Substitutions in a minibinder against sirohydrochlorin ferrochelatase

The target is sirohydrochlorin ferrochelatase from Thermoactinomycetaceae, possibly one domain of it: MKKRGVLVIAHGSSKKDWVKLVDQAMGQVQFDGPLVTSFLEMVEGRTILDGIQALESQGVQEMFVVPLFVSSGSTHIEEISYLLGLEENPTIEIDEQPFPIQAKLHLCSAMDDHPLINQIVIERTRELSTHPETEILLLVGHGSDLPGFQEKWEQGMANLALRTQQELGLSAASFATMHPDNLNRRVKDLSLKHRVLVLPLFLSEGYFTRKVIPSRLEGLEYVYTGKTFLPHTLIPRWVESVLQEKVDQLLKAPLV

The starting binder has 88 residues: MSFIERLYEQLEELAKEDAKSGDPDKFLEEIKEVIEKIGLKTAKLLKEFKDIALFLAKKYFPDDEEIIDDIMEFVFFVLDSNRVVKGR

This is the structural model for those sequences.
Amino acid sequence: MKKRGVLVIAHGSSKKDWVKLVDQAMGQVQFDGPLVTSFLEMVEGRTILDGIQALESQGVQEMFVVPLFVSSGSTHIEEISYLLGLEENPTIEIDEQPFPIQAKLHLCSAMDDHPLINQIVIERTRELSTHPETEILLLVGHGSDLPGFQEKWEQGMANLALRTQQELGLSAASFATMHPDNLNRRVKDLSLKHRVLVLPLFLSEGYFTRKVIPSRLEGLEYVYTGKTFLPHTLIPRWVESVLQEKVDQLLKAPLV
Amino acid sequence: MSFIERLYEQLEELAKEDAKSGDPDKFLEEIKEVIEKIGLKTAKLLKEFKDIALFLAKKYFPDDEEIIDDIMEFVFFVLDSNRVVKGR
Repeated sequence: MKKRGVLVIAHGSSKKDWVKLVDQAMGQVQFDGPLVTSFLEMVEGRTILDGIQALESQGVQEMFVVPLFVSSGSTHIEEISYLLGLEENPTIEIDEQPFPIQAKLHLCSAMDDHPLINQIVIERTRELSTHPETEILLLVGHGSDLPGFQEKWEQGMANLALRTQQELGLSAASFATMHPDNLNRRVKDLSLKHRVLVLPLFLSEGYFTRKVIPSRLEGLEYVYTGKTFLPHTLIPRWVESVLQEKVDQLLKAPLV
Repeated sequence: MSFIERLYEQLEELAKEDAKSGDPDKFLEEIKEVIEKIGLKTAKLLKEFKDIALFLAKKYFPDDEEIIDDIMEFVFFVLDSNRVVKGR
């Protein structure tokens, strides 16, 4: 029986409170084995390679890799897959070599429109809503200009919007993105006749939720708090769910 | 003088001016304009530019942790949305 571990990968931040928020959420994850959180940037001594080495030094032979990312449309997920040796032919240009890894790796899904992520979106929308039947929800995410990646962003946001609209009885729900940049136009058009609820699809508060979104909407009528996915008790539950889904897939896989 | 050396000197003059006026947000916008105007979209070149921008931000706005994260979050956004695709 191979010893199993979890490698969580997040963006990183120079702000200690940002890292603490992620670490507190990951500390609530129930898993029989070690779990290490690692970062793409800005958290010294906690790189992806550091996390791999920490797990392997504990005798881990098999790792579930959890990308703490809002969308599978992030090019960083493809980069991570390549660096972990799980994708040989990335569509994006990568100027680094794959990491030296001995353990067997399983890449788990990003958040996308997972039912537990949708529950967070429903709760955050309910906090903004007063009369849902006359209100419009507008989800806001990064998006992408790259073919393939753009469609993954939009599919996830469309599904979250539709399911949230149905659950809460909203007049309508849709999304806007940073790329293509359509946030101002969509709020301007919608707010002429409706109370518009603006909800950011971001893991944690930062530059886009604090500065960019309010700046692009300056002078318009809308409802916005900037609340993000973290903190929320469903984030560690989402991690547990994608781990269990991967375990179940491995039990059903044909023998090689 | 190399392209990177000229870029450093130009950005440093901007950082000095913006620091005098106490305006780190203006410096951030200038960084964004450089990325957008001159197409620093190769992963290598964008990483070099990032290192320059972070160094200058730390030097001229040492008490502003917000600008450091804002630069990095924008660079992540550029890499995530507009990365160079192989075979193009």

The site is made of loops and parts of helices. The binder's fourth helix runs from target S13, S14 and K15, past E41, M42, Y207 and F208, to T75, H76 and H179. Its second helix meets target Y207 and K211, its third faces E41 and E96, and its tail follows the target loop from P90 to E93. All structures and binding outcomes here come from computation, and none has been measured.

1. The first design combines F77Y and R83P. Binder F77 sits among target H142, M178, H179 and F208, while R83, in the tail, forms a salt bridge with target E79 and leans on I92. The pair is predicted to bind worse and is dropped. Y77 hydrogen bonds to target R216 and the M178 backbone but leaves H142. The salt bridge goes, as do the tail's backbone bonds to target T91 and E93. Proline may distort the tail, though the tyrosine could share the blame.

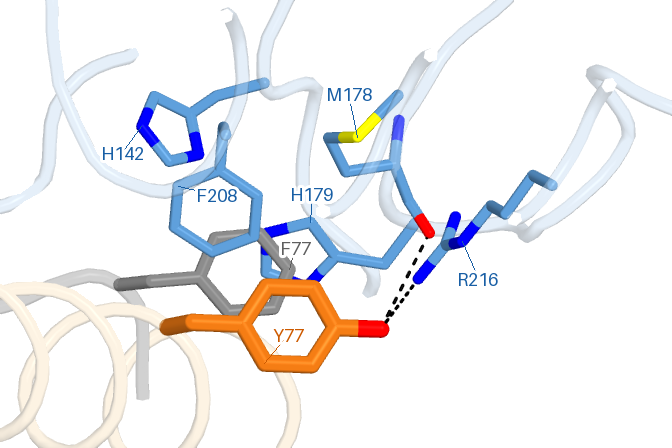
F77Y with target H142, M178, H179, F208 and R216, the old side chain in gray, the new in orange and target residues in blue. These views use one predicted model apiece and draw its polar contacts as dashes; a bond that most other predictions lack is treated as absent in the text.

2. K47R changes a lysine paired with target E96, and D80H an aspartate hydrogen bonded to target S74 and T75. Predicted affinity is about the same, so the starting design stays. R47 has no lasting partner, H80 keeps only a contact with target H76, and the binder shifts. New contacts, including a salt bridge from binder D69 to target R210, may offset the losses.

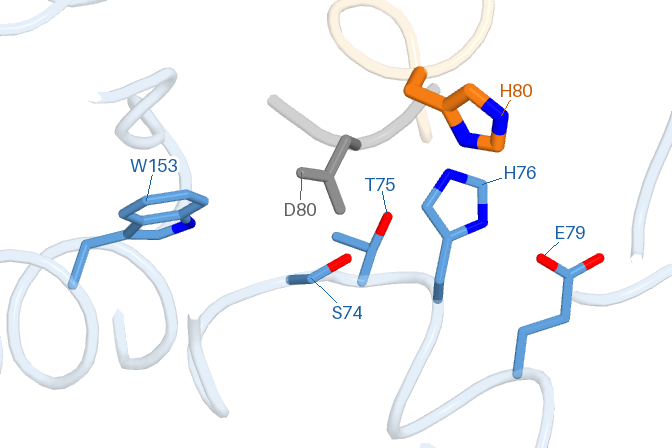
D80H beside target S74, T75, H76, E79 and W153.

3. Next come D25P and D80N. Binder D25, in the second helix, pairs with target K211, and D80 bonds to target S74 and T75. The calculation disfavors the combination, and it is not kept. N80 preserves much of the hydrogen bonding, whereas P25 gives up the salt bridge. That loss, or strain from proline in a helix, is a plausible cause, but neither substitution is tested alone.

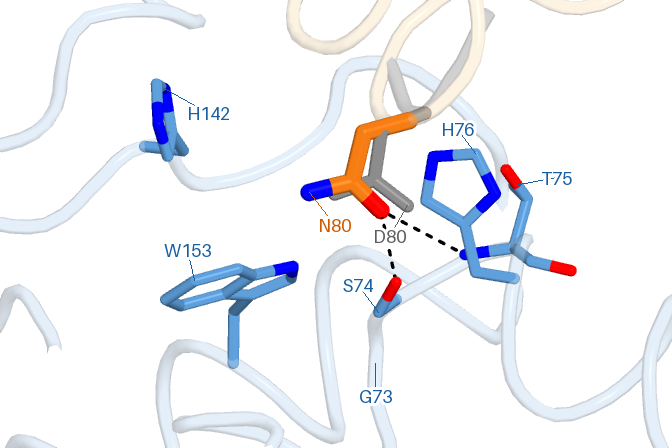
D80N with nearby target residues, including S74, T75 and H76.

4. S81L replaces a serine that rests against target H179 and shares a backbone hydrogen bond with target D145. The modelled interaction gets weaker, and serine stays. Leucine still reaches H179, but the bond to D145 is gone. In this setting, a bulky nonpolar side chain probably keeps the end of the helix from settling against a polar loop.

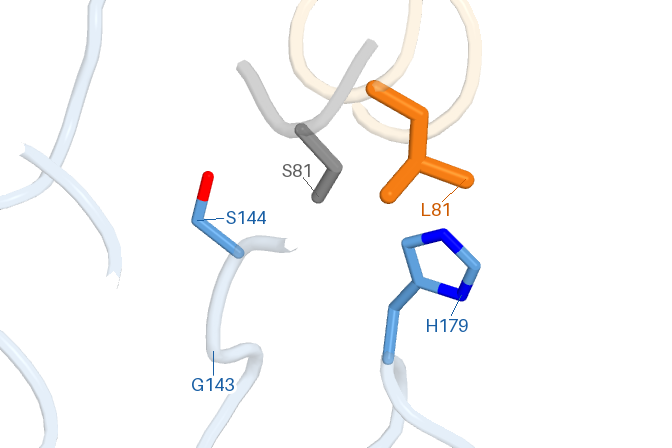
S81L next to target G143, S144 and H179.

5. T42S alters a loop residue with no regular target contact, and S81N alters the same serine beside target D145 and H179. Predicted affinity rises, making this the best design so far. N81 hydrogen bonds to H179 and to both the side chain and backbone of D145. S42 only grazes target E93, but its neighbor A43 gains a backbone bond to that residue. An amide suits these polar partners, although either substitution could supply the gain.

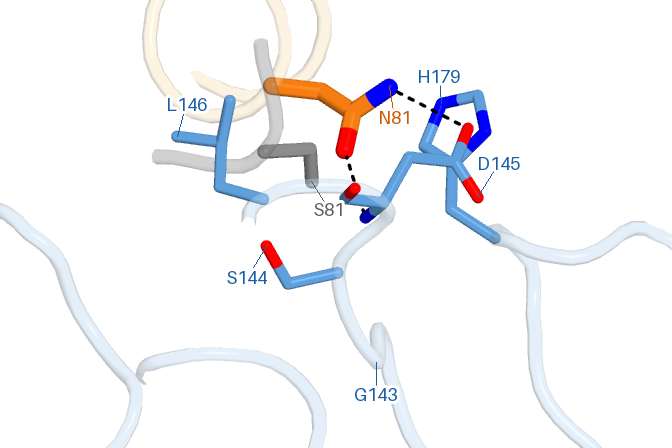
S81N with target G143, S144, D145, L146 and H179.

6. On that background come E17R, at a first-helix position out of contact, and V85L, at a tail position that brushes target T91, I92 and L146. The pair is computed to be favorable, and both are carried forward. R17 remains clear of the target, while L85 rests on target P147. The longer hydrophobic side chain may fit the proline ring better, though an effect of the charge reversal cannot be excluded.

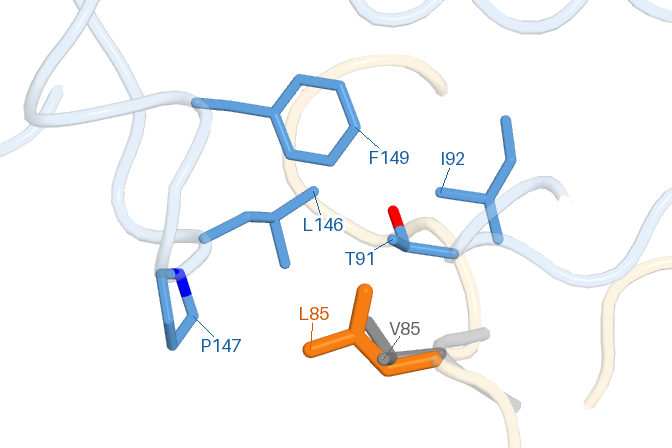
V85L among target T91, I92, L146, P147 and F149.

7. F74L replaces a ring lying against target Y207. The modelled interaction hardly changes, and F74 is retained. Leucine holds the same contact, although binder K32 loses its hydrogen bond to Y207. An aliphatic side chain seems to serve about as well as an aromatic one here.

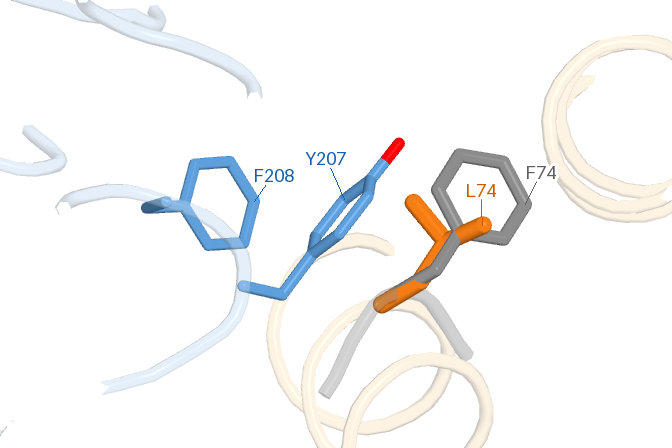
F74L beside target Y207 and F208.

8. N81I exchanges the asparagine bonded to target D145 and H179, and L85V shortens the leucine on target P147. This design is predicted to bind worse, so design 6 stands. I81 touches H179 without hydrogen bonding, and V85 returns to its earlier glancing contacts. Losing the polar bonds, the P147 contact or both probably explains the decline.

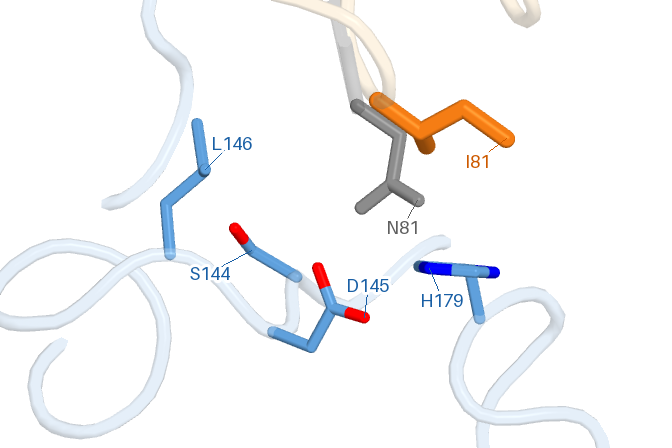
N81I with target S144, D145, L146 and H179.

9. V84H changes a tail valine that lies against target E93 and bonds to it backbone to backbone. Predicted affinity falls, and valine stays. Histidine keeps both interactions, so the local contacts do not explain the result. Farther away, binder L54 and K58 lose touch with target M42, which may contribute.

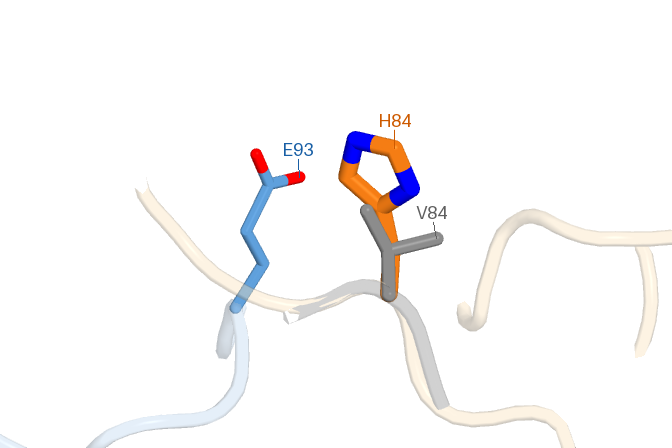
V84H next to target E93.

10. L46Q puts glutamine in place of a third-helix leucine that has no persistent contact with the target. It is favored by the calculation and becomes part of the best design so far. Q46 does not engage the target either, but the contacts rearrange. Binder L14 and D18, in the first helix, take over target Y207 and K211 from D25, L28 and K32 in the second. The effect is presumably indirect, perhaps through how the binder's helices sit together.

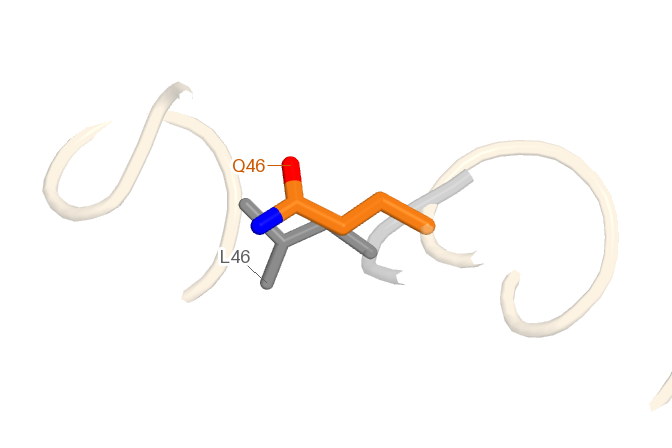
L46Q in the binder, with no target residue close enough to draw.

11. K47R is now paired with V84L. Binder K47 only skims target D95 and E96 at this stage, and V84 still lies along target E93. Predicted binding is essentially unchanged, and neither is adopted. R47 forms a salt bridge with D95, and L84 keeps the valine's contacts. The new charge pair may add little because water competes for both partners.

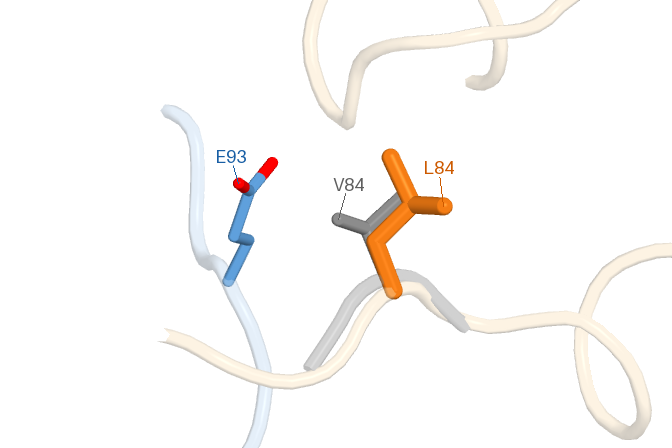
V84L next to target E93.

12. E73T shortens a glutamate that lies across target G206, Y207 and F208 and hydrogen bonds to the Y207 backbone. The substitution is computed to be neutral, and E73 remains. Threonine gives up the bond and G206 but still meets both aromatic residues, which suggests that covering them matters more than the bond does.

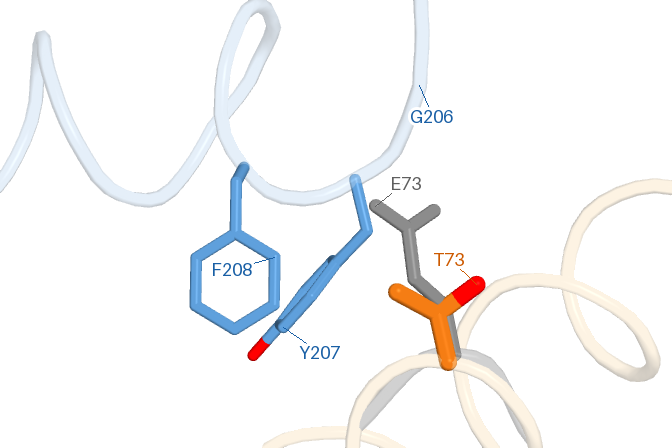
E73T against target G206, Y207 and F208.

13. K47Q and K50L replace two third-helix lysines, the first lightly touching target D95 and E96, the second in a salt bridge with target E41. Predicted affinity falls sharply, and the pair is discarded. Neither new residue holds on to the target, and the second helix replaces the first at target Y207 and K211. Removing positive charge opposite an acidic surface is the likely cost. K50 is the stronger suspect, given its salt bridge, but its effect is not isolated.

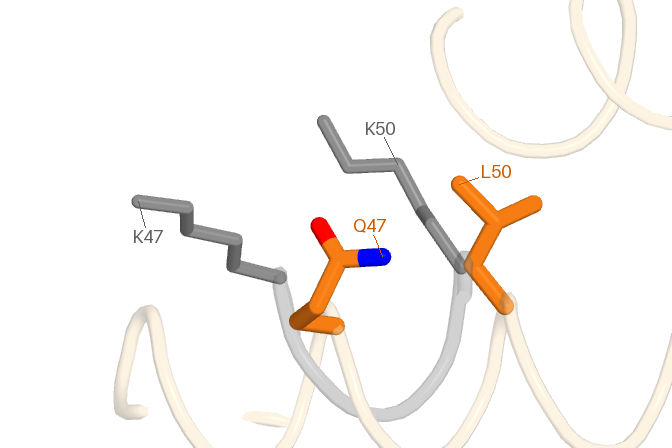
K47Q and K50L, with the old binder laid onto the new pose and no target residue close enough to draw.

14. D69Q changes an aspartate that hydrogen bonds to target S14 and touches K15. The calculation shows no real preference, so D69 stays. Glutamine bonds to both target S13 and S14, but binder L14 and D18 lose their hold on target Y207 and K211. The local gains and distant losses may cancel.

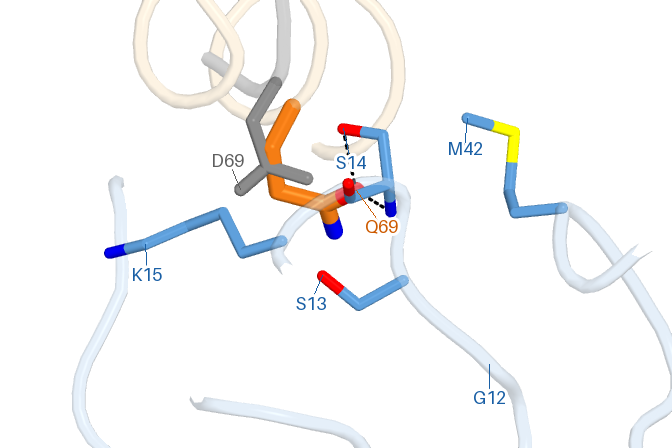
D69Q with target G12, S13, S14, K15 and M42.

15. F77V and N81V come together. Binder F77 contacts target H142, M178, H179 and F208, and N81 bonds to target D145 and H179. The design is predicted to bind about equally well and is not taken forward. V77 retains H142 and F208, while V81 touches H179 without hydrogen bonds. Those bonds therefore appear dispensable here. Perhaps two small side chains fit where leucine or isoleucine at 81, a turn from F77, fits poorly.

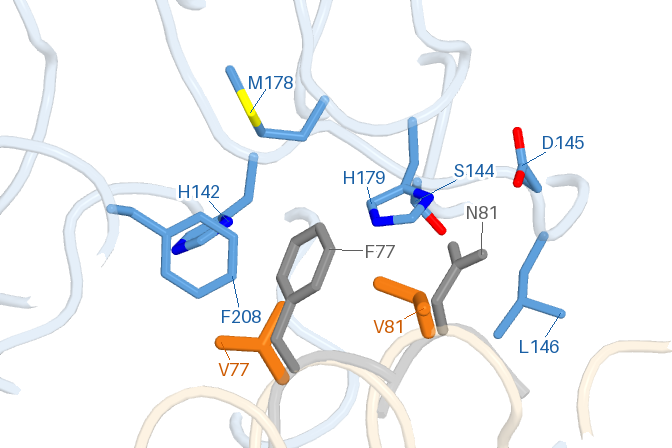
F77V and N81V among target residues including H142, D145, M178, H179 and F208.

16. D69S alters the aspartate at target S14 and K15, and F76Y adds a hydroxyl to the ring against target H11, E41 and M42. Predicted affinity holds level, and neither is kept. S69 bonds to target S13 and S14, and Y76 keeps the ring's contacts while adding a bond to E41. Binder L14 and D18 again disengage, possibly offsetting these additions.

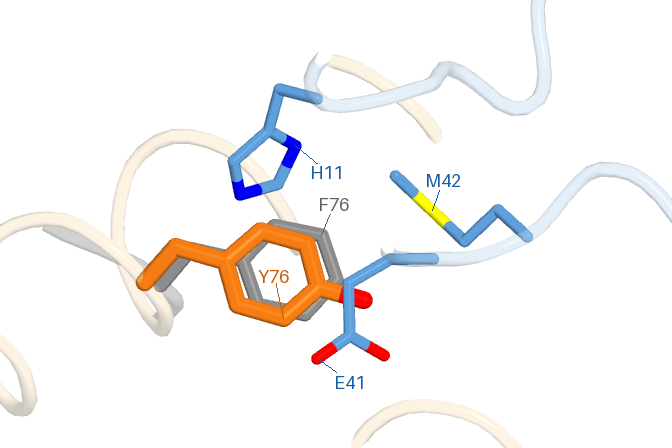
F76Y with target H11, E41 and M42.

17. F77S removes the ring that sits among target H142, M178, H179 and F208. The modelled interaction is about as strong as before, and F77 stays. Serine hydrogen bonds to H142 and still touches F208. A polar bond may compensate for the lost packing in this histidine-lined spot.

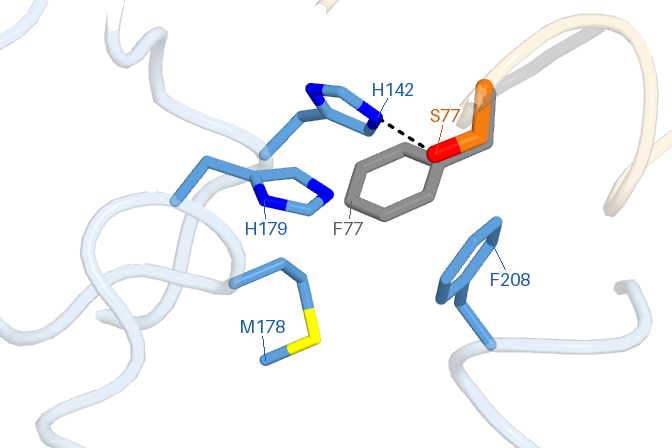
F77S with target H142, M178, H179 and F208.

The best design overall is design 10, which carries E17R, T42S, L46Q, S81N and V85L and is predicted to bind far better than the start: MSFIERLYEQLEELAKRDAKSGDPDKFLEEIKEVIEKIGLKSAKLQKEFKDIALFLAKKYFPDDEEIIDDIMEFVFFVLDNNRVLKGR

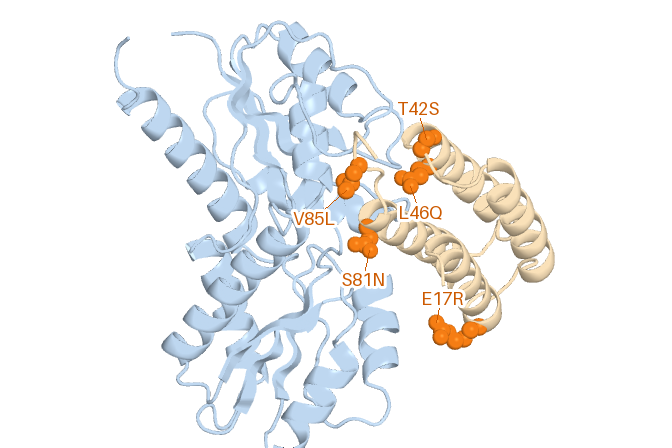
The final complex, with the target in pale blue, the binder in pale orange and side chains that differ from the start as orange spheres.

The predictions favor a binder whose fourth helix carries most of the interface. Positions 73, 74 and 77 cover target Y207 and F208, an aromatic residue at 76 meets target H11 and M42, and acidic residues at 66 and 70 face target R210 and K211. There is latitude here, since smaller side chains at 73, 74 or 77 are tolerated, and extra hydrogen bonds from 69 or 76 bring no net predicted gain.

Asparagine at binder 81, facing target D145 and H179, and leucine at 85, reaching target P147, both belong to favored designs, though each arrives with a second substitution. The preferred tail keeps its backbone bonds to target T91 and E93, with arginine at 83 and valine or leucine at 84. In the third helix, the predictions favor lysine at 50 opposite target E41, and glutamine at 46 despite its lack of direct contact.

They argue against leucine at 81 and histidine at 84 and, on the evidence of paired substitutions, against isoleucine at 81 and proline at 25 or 83. The largest predicted penalty comes from removing the positive charges at binder 47 and 50 together.